Student: The target is a flavoprotein oxidoreductase from Alphaproteobacteria: MNSDHFKLGMRRLAAGVSLITTVNQGVRHGLVATAVSSVTADPPTLLVCINKNASAHNHVAEAGLLCVNILADEHEAIAGRFSSSVDREKRFDHGQWREITTGAPALVNSLVSFDCQVRQVVPYQSHSIFLAEIVGVELWQETYSPLLYLDGKYRQLQEAQARMFSVAS

The starting design is an 84-residue minibinder: GESEEEKEKKELLKIMKPILKGHGFPEAEKLKNEKDLKAFTMKLLMELASDPEGFDKKAPGAPNFLMALFVSLFDDDDYKIGDN

The predicted pose of the binder on its target:
């Protein structure tokens, strides 16, 4: 198989954008991720894959808690701040933040925030896989306007929003 | 005796097999090692890329999981977001 063709094909797969947040020793940390998936409903568990070089990686592992914030299309600027190494200490100065269960910051007006206790950390080469049990959920929005990542760019749904939510009330 | 790398490979396989089965891939039970896991993941990702809508219909949630697994298994910079 041609490696370049495979990589080009992978760039055509749209992914929802999540903001992973934690608090460690009173300091908030976070990163932007697309590598988020469900694992099981009993107990409700997410899988989150985090690069070992991300500034938040060790803090999530040490704190043993994280919040997965499924981003809405209005959050492109916030996603940009958390995916840049510039001014890390100011990342939480933008947006509204609440706590749900663990103390991890949850981003208000995300589509949903899943507040989690980390149950297992599986290190593997450049990444660690975090298995995180959901212990709190906040559904901030009733309308689904997700922030997407496709072909190296942030994207949003225009037609799908109209199709998904016929406002026939 | 085992190297830390070999322990990581075994633990990864042990955890990923039941998750793959839960996403609708019972043939994951046949995977014996990390090399098999990589080949299987690649095969599924190629199927997903050639028919994303059909794949999602057959195995909902699996595309997200496979993308996460790809990032881990292949360490591919081209798909990462930003400079976290």

Where do they meet?

Tutor: Every structure and binding effect here is computed rather than measured. Binder helix 1 lies against target strands bearing Val39, Val122 and Tyr124. Helices 3 and 5 meet a target helix at Phe6 and Met10, and helix 5 also reaches the strands. The binder's tail rests Ile81 against target Val32, Thr34 and Tyr149.

Student: What is your verdict on K9L: a help, a hindrance, or neither?

Tutor: A predicted hindrance. Binder Lys9, in helix 1, only grazes target Tyr124, yet with leucine there is no reliable placement on the target. That faint contact doesn't explain the loss.

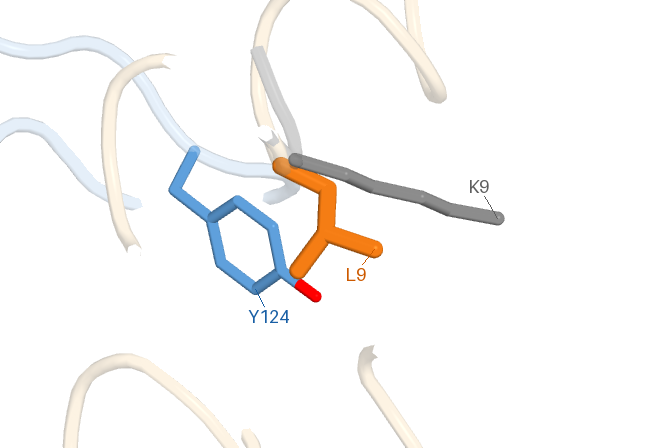
K9L beside target Tyr124, with the old side chain gray, the new one orange and the target's residues blue. These views use one predicted model apiece and draw its polar contacts as dashes; the text goes by what most predictions agree on, which may be fewer bonds.

Student: Is G82Q enhancing, neutral or detrimental for affinity?

Tutor: Neutral, as modelled. Glycine and glutamine at this tail position both just brush target Ser83. A few contacts shift elsewhere, but the added side chain finds little to hold, and Gly82 stays.

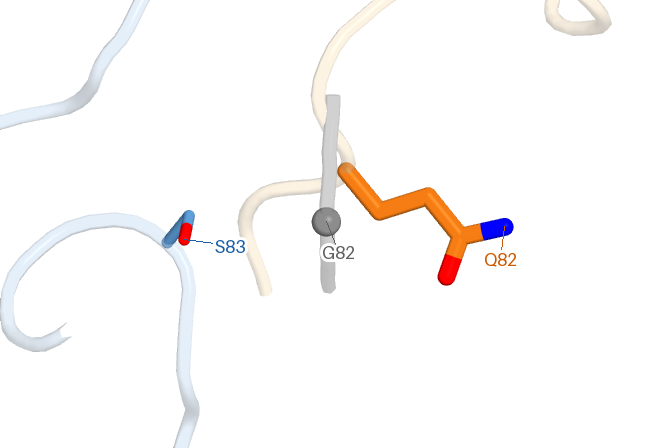
G82Q beside target Ser83.

Student: How would binding shift with E11G+I15W?

Tutor: It is expected to weaken. In binder helix 1, Glu11 hydrogen-bonds to target Gln120 and Ile15 rests on target Val122. The variant has no dependable bound structure. Glycine may loosen the helix, or tryptophan may crowd the strand, but this trial cannot separate them.

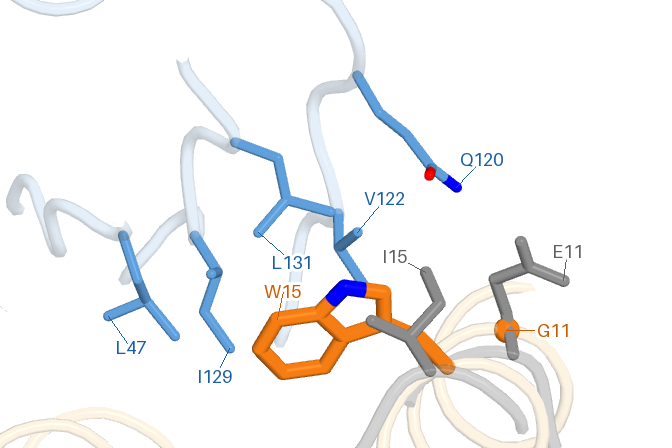
E11G+I15W with target Gln120, Val122, Ile129 and Leu131.

Student: Is E8D+I19S likely to hurt the interaction?

Tutor: Yes, the prediction is that it hurts. Binder Glu8 lies against target Pro123 and Tyr124 and hydrogen-bonds to the Gln125 backbone, while binder Ile19 covers target Val39. The new contacts are uncertain. Both mutations shorten helix 1 side chains, so lost reach or lost hydrophobic packing could be responsible.

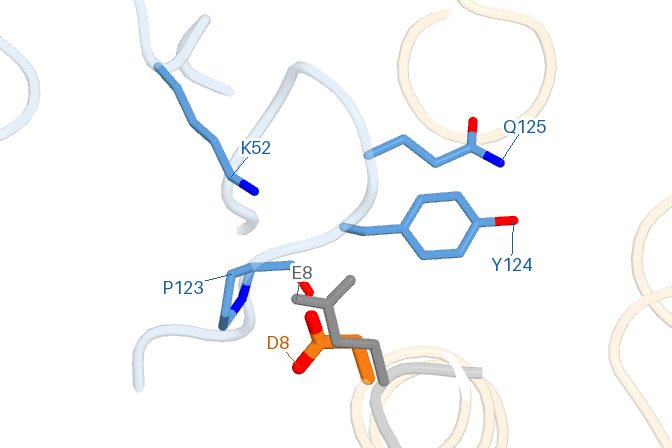
E8D with target Pro123, Tyr124 and Gln125.

Student: Would D78G+I81F outcompete the best design so far?

Tutor: Plausibly not; they are predicted to be evenly matched. In the binder's tail, residue 78 skims target Arg11 either way. Phe81 keeps isoleucine's partners and adds target Ala33 and Tyr154, while other contacts come and go. The wider footprint brings no clear gain, so neither mutation is kept.

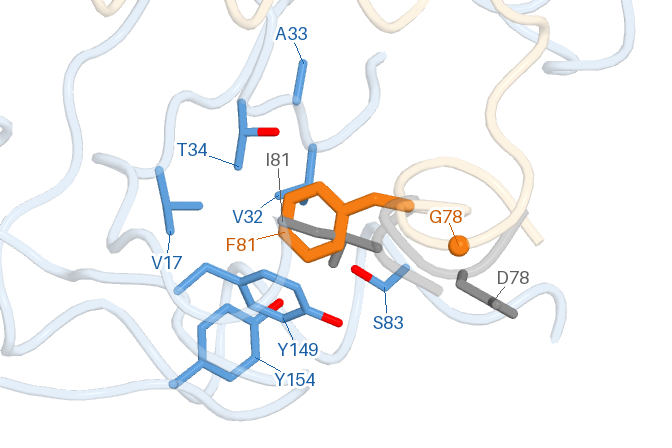
D78G+I81F with target Val32, Ala33, Thr34, Tyr149 and Tyr154.

Student: How would E8Y change engagement with the target?

Tutor: It weakens predicted engagement, leaving no trustworthy picture of the complex. Glutamate's length and flexibility may suit its hydrogen bond to the target Gln125 backbone better than a bulky ring does, which would also fit the trial containing the shorter aspartate.

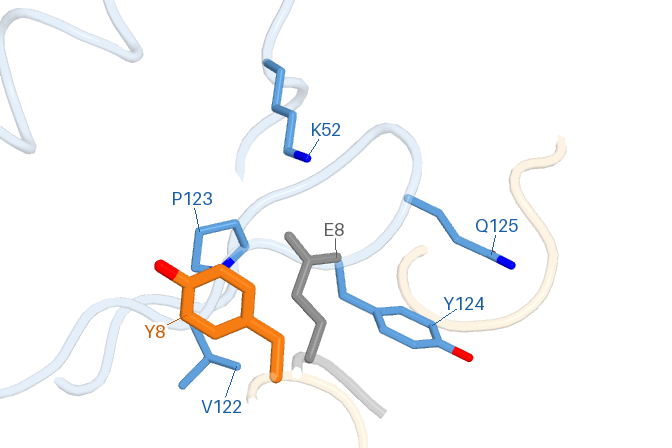
E8Y with target Pro123, Tyr124 and Gln125.

Student: Is F70V+D75Q a help, a hindrance, or neither?

Tutor: A hindrance to computed binding. Binder Phe70, in helix 5, sits against target Phe6 and Met10, and Asp75, in the following loop, hydrogen-bonds to target Ser126. The variant cannot be placed with confidence. Valine may be too small for that hydrophobic patch, though glutamine could also disturb the hydrogen bond.

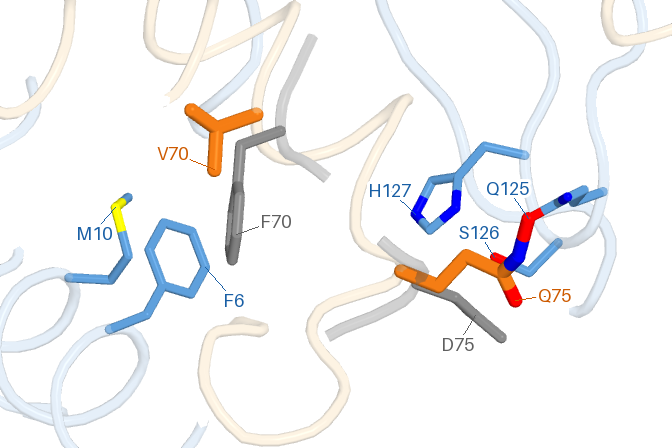
F70V+D75Q with target Phe6, Met10 and Ser126.

Student: How would you classify the effect of I81M on affinity?

Tutor: Neutral in the prediction, so Ile81 stays. Binder Met81 still meets target Val32 and Tyr149, and trades Thr34 for Tyr154. Taken with the phenylalanine variant, this suggests a patch that accepts several hydrophobic shapes.

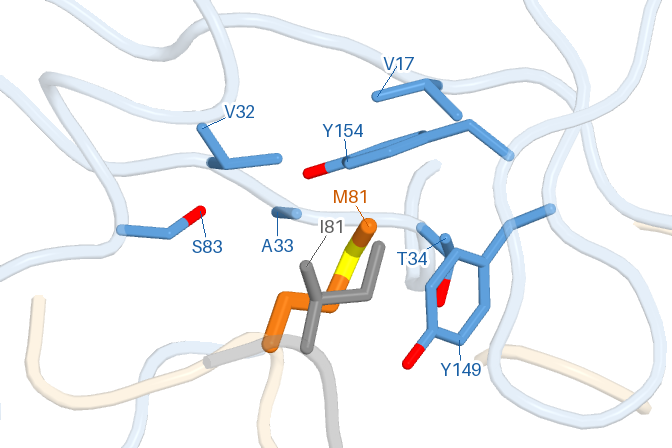
I81M with target Val32, Thr34, Tyr149 and Tyr154.

Student: How would binding shift if the binder took on H23S+N84Y?

Tutor: It is predicted to weaken. Binder His23, in helix 1, hydrogen-bonds to the target Ser38 backbone. The binder's terminal Asn84 touches target Leu31 and hydrogen-bonds with Val32, Ser55 and Arg88. No convincing complex emerges after the mutations, and either might upset these polar contacts.

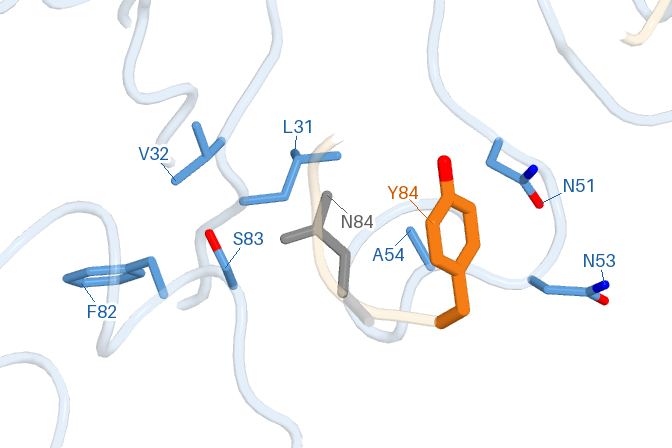
N84Y with target Leu31, Val32 and neighboring residues.

Student: Is K9L+H23N likely to hurt?

Tutor: Yes, modelled binding suffers, and the binder's position becomes uncertain. Asparagine may miss the hydrogen bond that His23 makes to target Ser38. However, K9L is already unfavorable alone, so H23N cannot be assigned the blame.

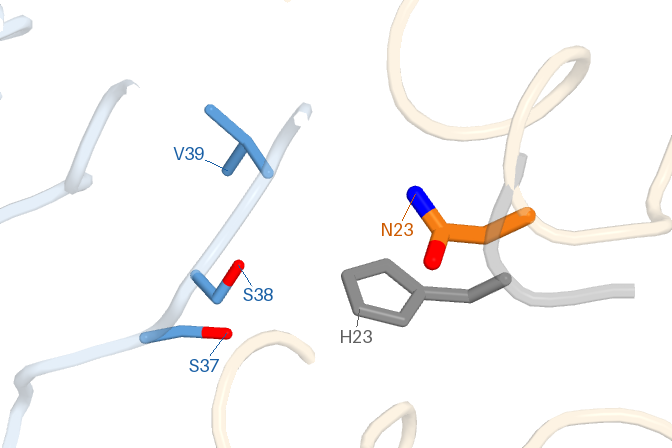
H23N with target Ser37, Ser38 and Val39.

Student: Would F70Y outcompete the best design so far, which is still the starting one?

Tutor: Yes, by a large predicted margin, and it is carried forward. Binder Tyr70 meets target Phe6 and Met10 just as phenylalanine does, while binder Met67 loses its contact with Met10. Tyrosine keeps the aromatic ring that valine lacks and adds a hydroxyl, which might suit a partly exposed edge of the patch. No new hydrogen bond appears, though, and the contacts don't explain so large a gain.

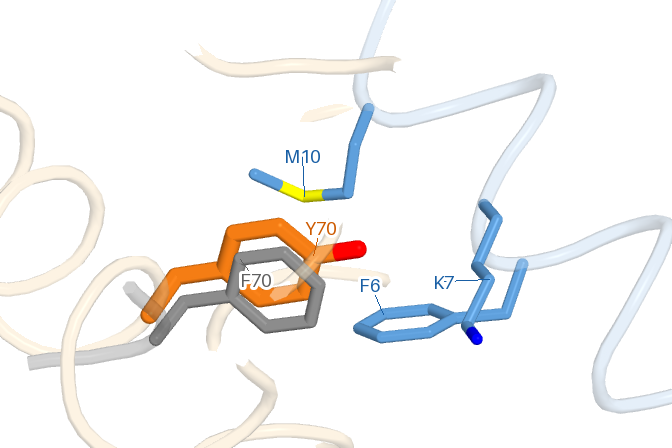
F70Y with target Phe6, Lys7 and Met10.

Student: How would adding I15M+A49R change engagement?

Tutor: It weakens computed engagement, so both are dropped. Binder Met15 extends beyond target Val122 to Gln120, Ile129 and Leu131. In helix 3, Arg49 reaches target Gly9, where alanine has no steady partner. A broader interface can still be a poorer one: arginine may bring charge too near a hydrophobic surface, or methionine may fit awkwardly.

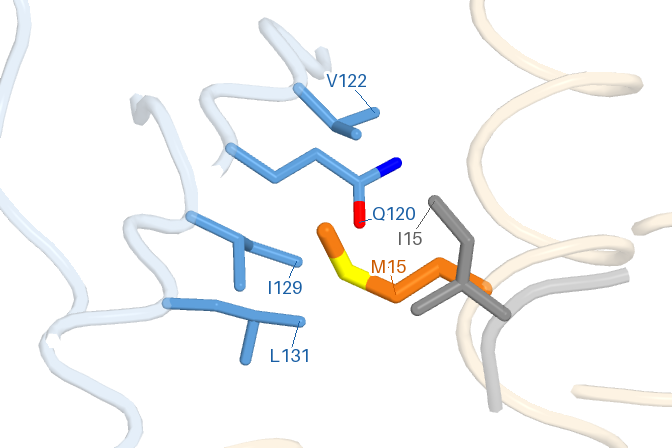
I15M with target Gln120, Val122, Ile129 and Leu131.

Student: What is your verdict on E11L+I15V?

Tutor: A predicted help, and both join F70Y. In the F70Y design, binder Glu11 only grazes target Gln120, whereas Leu11 settles against target Val122. Val15 retains isoleucine's contact with Val122, and binder Leu12 gains one. A hydrophobic cluster around that valine plausibly explains the gain, though neither mutation can be credited alone.

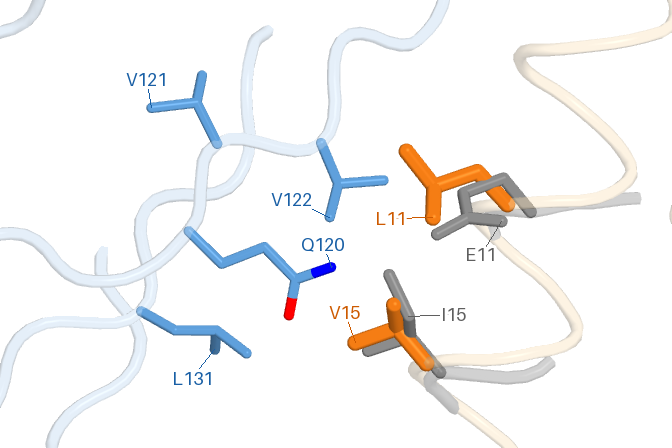
E11L+I15V with target Gln120, Val121, Val122 and Leu131.

Student: Is A49M enhancing, neutral or detrimental?

Tutor: Enhancing for predicted affinity, making this the best design so far. Binder Ala49 scarcely reaches target Leu13, but Met49 spreads across Phe6, Gly9, Met10 and Leu13. A flexible, uncharged chain probably fills the space beside the target's glycine, a setting that would suit arginine less well.

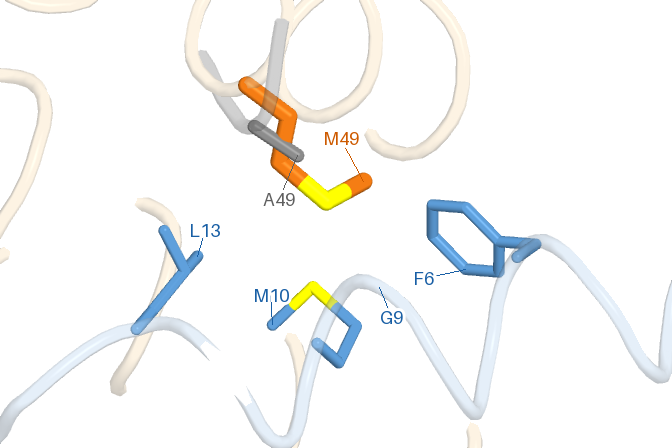
A49M with target Phe6, Gly9, Met10 and Leu13.

Student: How would binding shift with N64R?

Tutor: It is not expected to shift, so Asn64 stays. In binder helix 5, asparagine lightly touches target Val36 and Ser37. Arginine lies more fully against Ser37, and binder Met67 picks up target Ala15, but these contacts apparently add little.

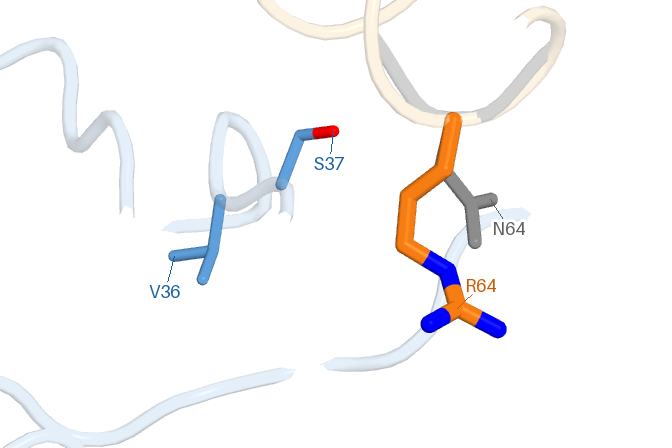
N64R with target Val36 and Ser37.

Student: Which design is best overall?

Tutor: The one carrying E11L+I15V+A49M+F70Y, which ranks far above the start and has a confidently predicted interface: GESEEEKEKKLLLKVMKPILKGHGFPEAEKLKNEKDLKAFTMKLLMELMSDPEGFDKKAPGAPNFLMALYVSLFDDDDYKIGDN

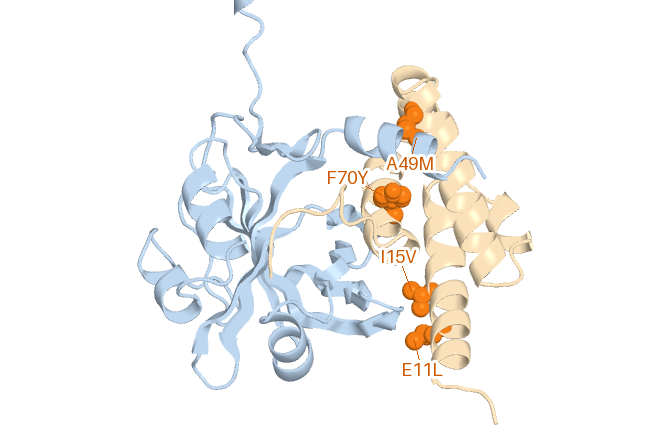
The whole final complex, with the target pale blue, the binder pale orange and the side chains that differ from the start as orange spheres.

Student: What does this target want from a binder?

Tutor: The predictions favor hydrophobic cover for two surfaces. On the target helix around Phe6 and Met10, they favor tyrosine at binder position 70 and methionine at 49, each supported by a single mutation. Around target Val122, they favor binder Leu11 and Val15 as a pair, beside Leu12. In the tail, position 81 accepts isoleucine, methionine or, alongside D78G, phenylalanine, while longer side chains at 64 and 82 bring no clear benefit.

They also favor keeping binder Glu8 and Lys9 over tyrosine and leucine, respectively. Ile19, His23, Asp75 and Asn84 are reasonable to keep, though that evidence comes only from paired mutations. With the same caution, the predictions argue against glycine at 11, tryptophan or methionine at 15, arginine at 49 and losing the aromatic ring at 70.